Student: The target is a cyanobacterial Na+-translocating membrane potential-generating system MpsC domain-containing protein: MNSSALPTRGQLERTLSQRVQAFYRTQLGHQPSRVQCYIADGKITIVLEDSITKPEQLLMENGQEQLAEKVRSDLDKALHPQLSTMIQEIVGIKVVDIFSDATFDTGRSGTIVVLEEAPQLRESQPKRSREENAGVSDE

The starting 68-residue minibinder is: DELEEKAYELADLFDIFLRAFGGREDDDEAYERFIRYLRANFTNPELLRLLIREVRERFRRRRRRRRR

Here is the predicted structure of the unmutated complex.
Amino acid sequence: MNSSALPTRGQLERTLSQRVQAFYRTQLGHQPSRVQCYIADGKITIVLEDSITKPEQLLMENGQEQLAEKVRSDLDKALHPQLSTMIQEIVGIKVVDIFSDATFDTGRSGTIVVLEEAPQLRESQPKRSREENAGVSDE
Amino acid sequence: DELEEKAYELADLFDIFLRAFGGREDDDEAYERFIRYLRANFTNPELLRLLIREVRERFRRRRRRRRR
Repeated sequence: MNSSALPTRGQLERTLSQRVQAFYRTQLGHQPSRVQCYIADGKITIVLEDSITKPEQLLMENGQEQLAEKVRSDLDKALHPQLSTMIQEIVGIKVVDIFSDATFDTGRSGTIVVLEEAPQLRESQPKRSREENAGVSDE
Repeated sequence: DELEEKAYELADLFDIFLRAFGGREDDDEAYERFIRYLRANFTNPELLRLLIREVRERFRRRRRRRRR
């Protein structure tokens, strides 16, 4: 019935950005001021601005920089399964890897999501997007 | 005072960690894991003591609310 309702890349990126912002608000109790999502081939880049929580900032301000970095790393790893599930629901493609990092100097966080293949899009759909997504991901 | 206020604000980490683990983990296990995490990584002993006290208080309030 609605099989012709493939999104454009821009539509999918906006949906991802809205859902990711809500996800972090719910999970961290702190809403990033801006979320930008970019799809290129089989990868999604997610950039968050103002993503550092108040307790993380307090750790930095009190000389606990290594702990603040570890807290961020551990939180990101703990959130990856839930983020992966949400992204798979939105794009319809299996997530095969996720990487995250943050910078406390500017309050930005970055995540790269690797998909099994490129999402099907209305404007520029790669025909063979299932080619190897990572050269070393074989068993 | 200032140190107690810092501990109060830092204790928000406990709530954040609980949300990040999906919130369906055994609350006692989540609390014990978080306390071990703090002890292993925190270097300021006075602030750590106050932080653990505040986290314990929040955990006790959380247990009372979930019984409802």

Where do they meet?

Tutor: The binder's first two helices and the loop after helix 2 cover a largely helical target surface. Nonpolar L28, P55, L58, L59, L67, V71, L75, A78 and L79 lie among polar Q27, N62, Q64, K70, D74 and Q82. All structures and binding outcomes here are computed, not measured.

Student: The first step is I16W, in binder helix 1. The isoleucine rests against target L28, T53 and L75.

Tutor: The variant is predicted to bind worse. It has no reliable placement on the target; tryptophan may be too bulky here.

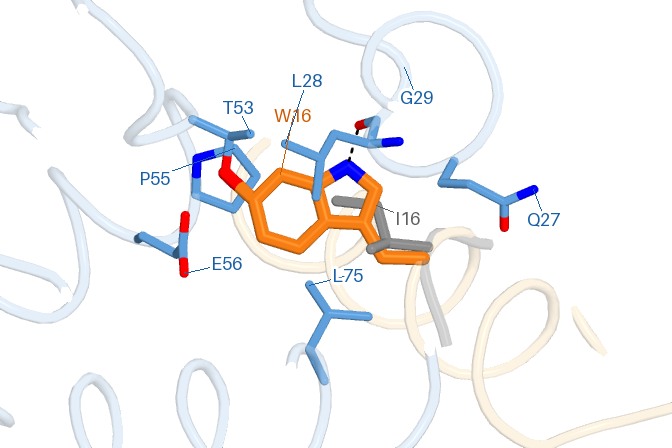
I16W near target L28, T53 and L75, with the old side chain gray, the new one orange and target residues blue. Only one of the repeated predictions is pictured each time, with dashes for its possible hydrogen bonds; the text goes by what most predictions agree on, which may be fewer bonds.

Student: What about R19Y+N41H? R19 in helix 1 touches target Q27, and N41 in helix 2 meets L67 and K70.

Tutor: The pair ranks lower. The modelled complex is uncertain, so neither new ring can be singled out.

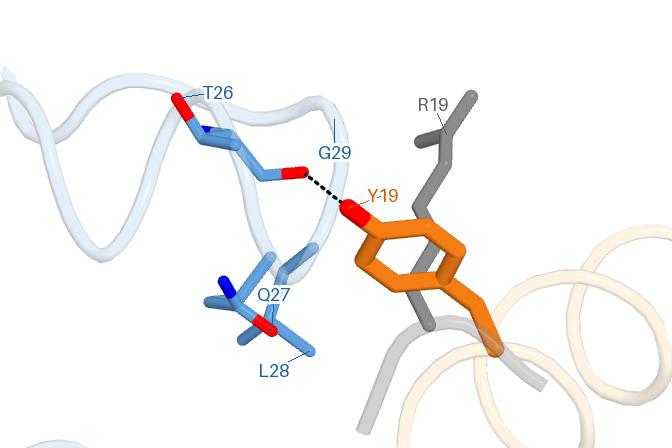
R19Y beside target T26, Q27 and L28.

Student: Next is K6I+E9Q, in helix 1. K6 touches target L58 and hydrogen-bonds to N62, while E9 grazes P55 and L58.

Tutor: This is predicted to bind far better and becomes the best design so far. I6 touches N62, Q9 lies against L58, and binder Y37 adds nonpolar contact with D74. Removing charges beside a nonpolar patch may help, though either change could be responsible.

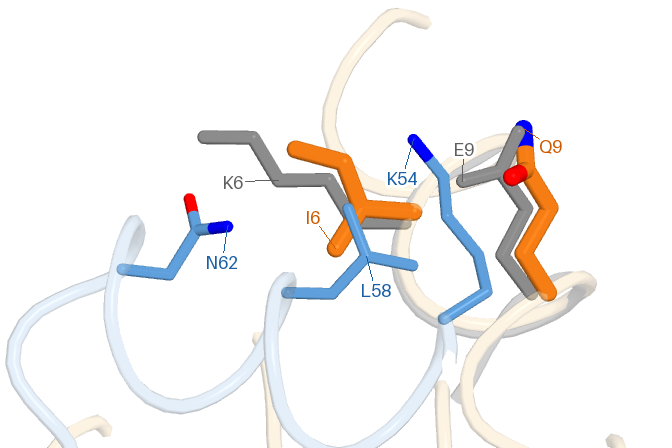
K6I+E9Q near target K54, L58 and N62.

Student: And R19H on that design? The arginine now hydrogen-bonds to the backbone of target T26 and Q27.

Tutor: It is expected to reduce affinity, so R19 stays. Histidine touches and hydrogen-bonds to Q27, but the backbone bonds disappear, perhaps because it lacks arginine's reach.

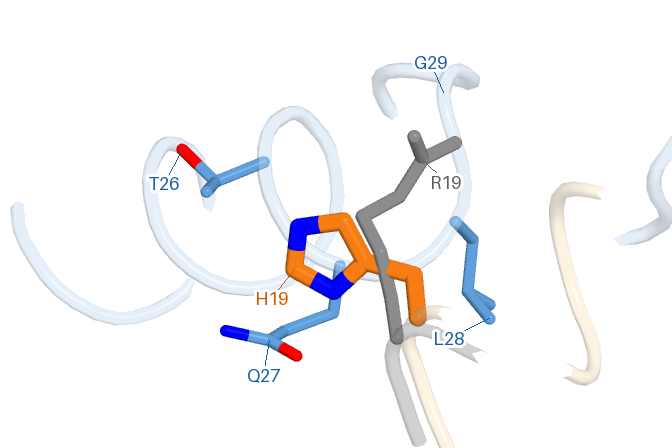
R19H beside target T26 and Q27.

Student: R24V+F42S alters two binder loops. R24 brushes target A78 and P81; F42 sits against L59, Q64 and L67.

Tutor: That design ranks far lower. V24 makes no lasting contact, and S42 only skims Q64. Uncovering the two leucines is a plausible cost, but the valine may contribute too.

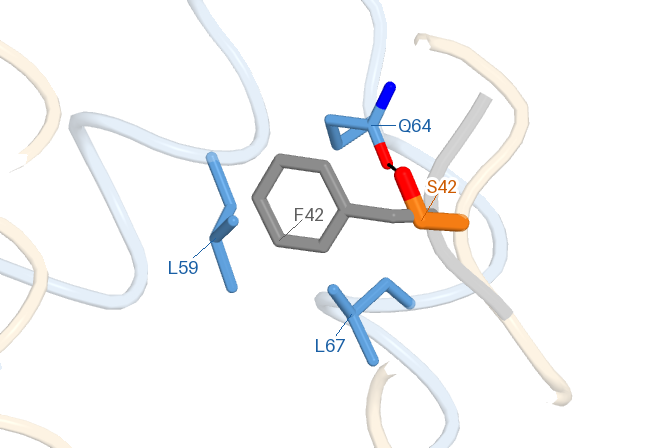
F42S near target L59, Q64 and L67.

Student: What does L13T do? This helix 1 leucine contacts target P55 and V71.

Tutor: Predicted binding is far worse, and no dependable arrangement emerges. Threonine is shorter, more polar and less favorable in helices, any of which could matter on this nonpolar patch.

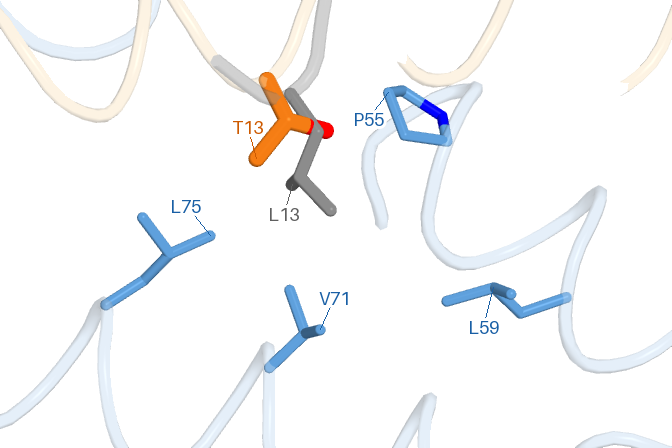
L13T near target P55 and V71.

Student: Then comes F21Y, at the end of helix 1, where the ring touches target A78.

Tutor: It is expected to enhance affinity and is carried forward. Tyrosine still touches A78. Binder F17 gains contact with D74, A20 with A78, and R19 a backbone hydrogen bond with Q82, while I6, I16 and Y37 each lose a contact. The benefit may come from this resettling, since the hydroxyl has no evident partner.

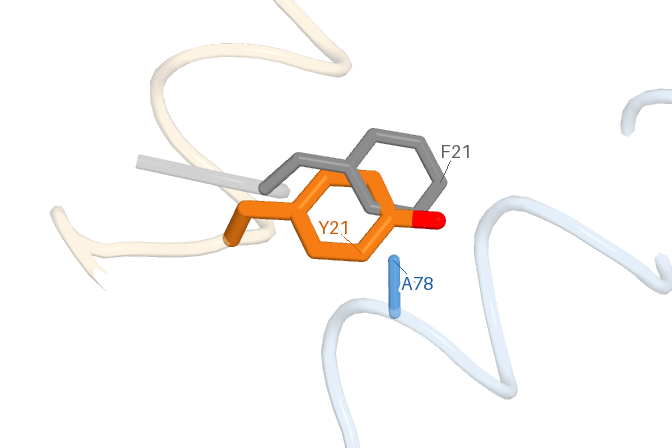
F21Y beside target A78.

Student: How about F17K+A20L, both in helix 1? F17 covers target V71, D74 and L75. A20 touches A78 and L79, with a backbone hydrogen bond to Q82.

Tutor: Together they rank far lower, without a trustworthy model of the complex. Lysine could bring charge onto a nonpolar surface, or leucine could crowd alanine's space.

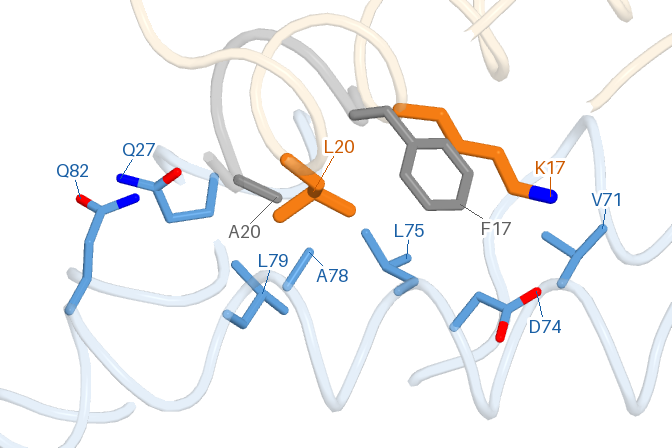
F17K+A20L laid onto the earlier design's pose, near target V71, D74, L75, A78 and L79.

Student: Now F42M. The loop phenylalanine currently leans on target L59 and L67.

Tutor: This is predicted to bind better, making it the best design so far. Methionine meets Q64 and L67, and binder Y37 regains L67 and K70, though R19, A20 and R24 lose contacts around A78 to Q82. A flexible nonpolar chain may let the neighboring helix settle more closely.

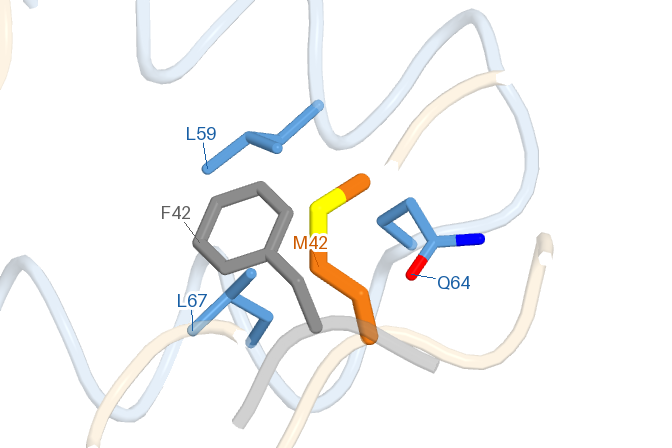
F42M near target L59, Q64 and L67.

Student: What of L10R? In helix 1, L10 nestles against target P55, L58 and L59.

Tutor: The expected affinity drops sharply, and the binder's position becomes uncertain. A long, charged side chain probably suits this hydrophobic cluster poorly.

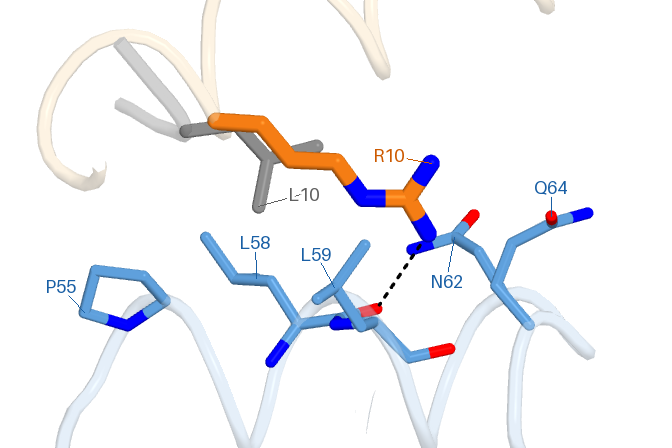
L10R near target P55, L58 and L59.

Student: Y37Q is in helix 2. The tyrosine spans target L67, K70, V71 and D74, hydrogen-bonding to D74 and the backbone of K70 and V71.

Tutor: It ranks lower. Glutamine keeps only the K70 contact, and binder F17 loses its hold on V71, D74 and L75, despite new contacts along helix 1. The tyrosine seems both to grip the target and to support F17.

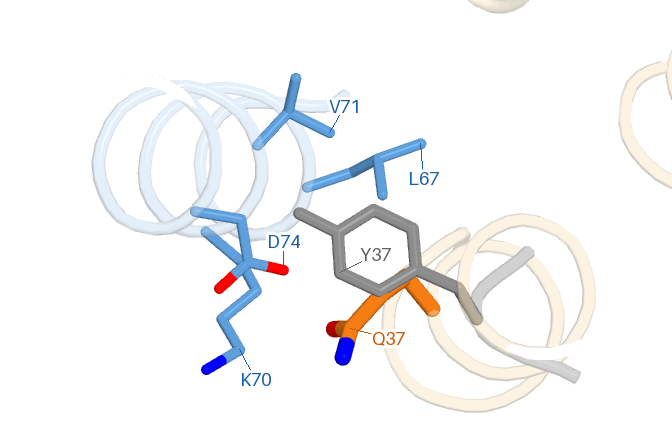
Y37Q near target L67, K70, V71 and D74.

Student: And F17V alone, replacing the ring that covers target V71, D74 and L75?

Tutor: The design is predicted to bind worse. Valine scarcely reaches L75, and R19 loses its hydrogen bond to the Q27 backbone. Binder L13 picks up V71, but apparently cannot make up for the missing ring.

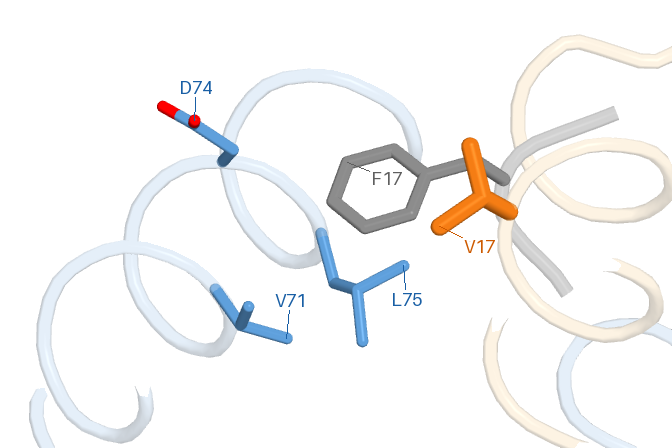
F17V near target V71, D74 and L75.

Student: L10Y returns to the leucine against target P55, L58 and L59. How does it fare?

Tutor: It ranks far lower. Tyrosine touches L58, L59 and N62 and hydrogen-bonds to N62 and the L58 backbone, but loses P55, while binder I6 loses N62. Taken with L10R, this suggests that a compact nonpolar fit matters more here than extra hydrogen bonds.

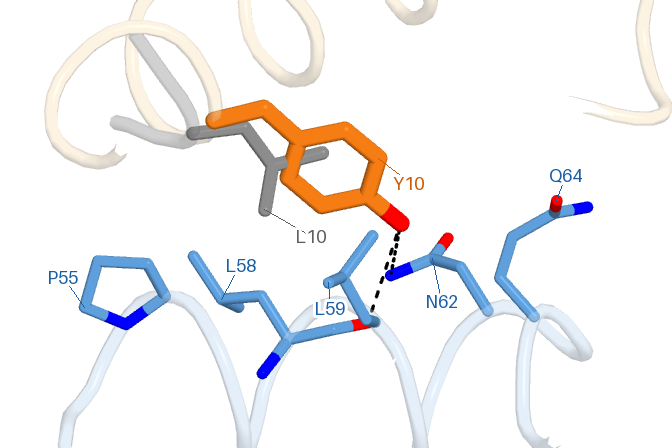
L10Y near target P55, L58, L59 and N62.

Student: Next, N44L, in the loop after helix 2. The asparagine only brushes target Q64.

Tutor: This is expected to reduce affinity greatly, and it leaves no convincing bound structure. So light a contact doesn't explain that. Asparagine before a proline often caps the start of a helix, so it may shape the binder itself.

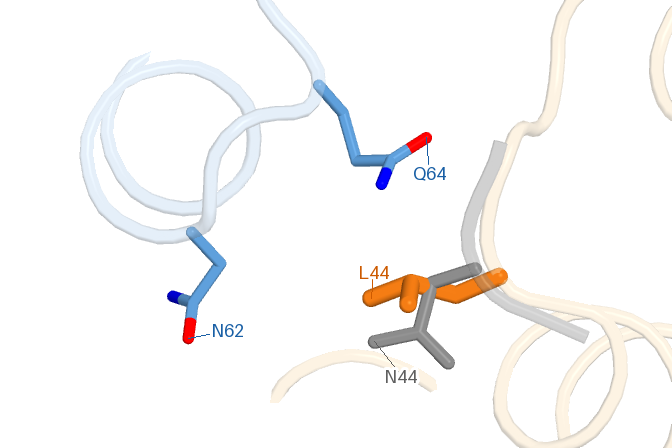
N44L near target N62 and Q64.

Student: What about M42Y, where methionine touches target Q64 and L67?

Tutor: It is predicted to bind far worse. Tyrosine contacts L59, Q64 and L67, much as phenylalanine does, while binder Y37 loses L67. Since phenylalanine is tolerated, the added hydroxyl may be the problem beside these leucines.

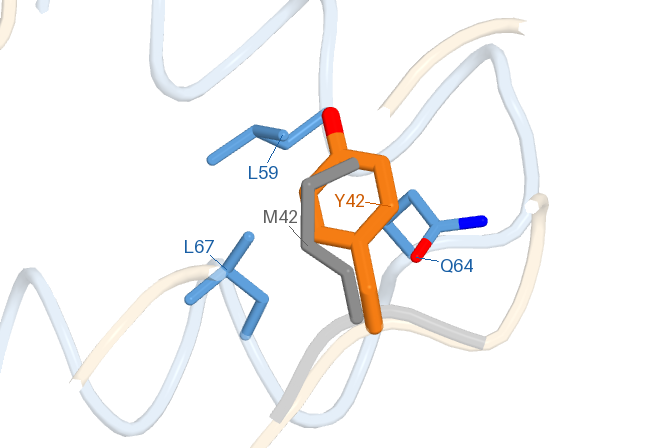
M42Y near target L59, Q64 and L67.

Student: And I6S? The isoleucine, early in helix 1, touches target N62.

Tutor: It ranks about the same, and I6 is retained. Serine hardly meets L58 or N62, while binder L47 now reaches N62. The gain from K6I+E9Q therefore probably owes more to removing lysine, or to Q9, than to isoleucine itself.

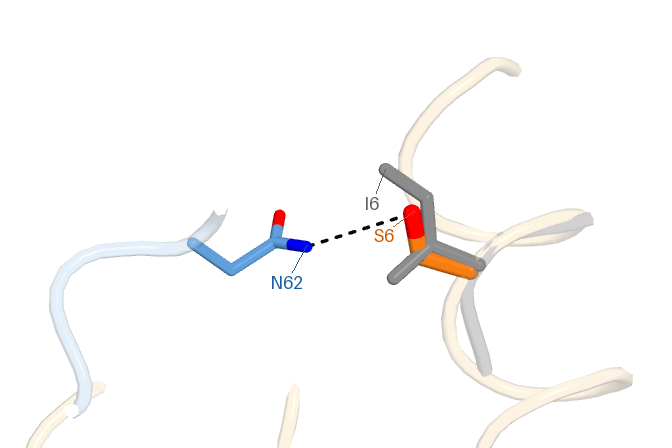
I6S beside target N62.

Student: How does F17Y+G22K do? F17 lies over target V71, D74 and L75, and G22, in the loop after helix 1, grazes Q82.

Tutor: The pair is expected to reduce affinity. Y17 only skims L75, and K22 finds no stable partner. The hydroxyl may displace the ring, or losing glycine may strain the turn; their effects cannot be separated.

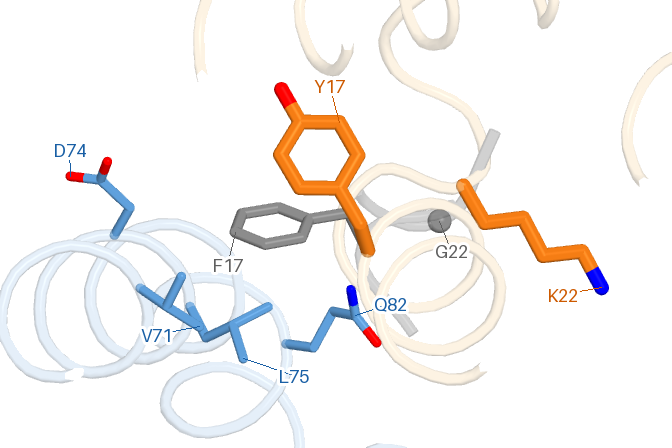
F17Y+G22K near target V71, D74, L75 and Q82.

Student: Which design is best overall?

Tutor: The one carrying K6I+E9Q+F21Y+F42M. It is predicted to bind far better than the start, with a confidently modelled interface: DELEEIAYQLADLFDIFLRAYGGREDDDEAYERFIRYLRANMTNPELLRLLIREVRERFRRRRRRRRR

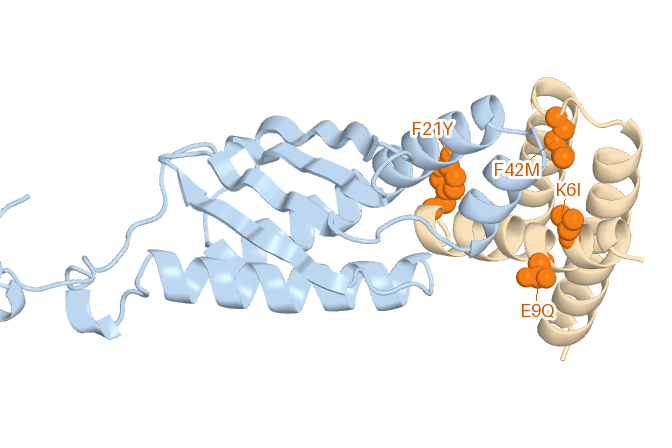
The final complex, with the target pale blue, the binder pale orange and side chains that differ from the start as orange spheres.

Student: So what does this target want from a binder?

Tutor: The predictions favor a closely fitted nonpolar stripe along helix 1: leucines at 10 and 13 around target P55, isoleucine at 16 against L28 and L75, and phenylalanine at 17 over V71 and L75. Binder Y37 supplies both a broad ring and hydrogen bonds around K70 to D74, and flexible, nonpolar M42 suits L67.

Around that core, they favor arginine at 19 for the target's Q27 backbone, tyrosine at 21 beside A78, and asparagine at 44. Uncharged residues at 6 and 9 and a small alanine at 20 are also favored, though those were replaced only in pairs, apart from the neutral I6S. The predictions argue against extra bulk at 10 or 16, smaller side chains at 13, 17 or 37, and charges or hydroxyls pushed against the target's leucines, even when they bring new hydrogen bonds.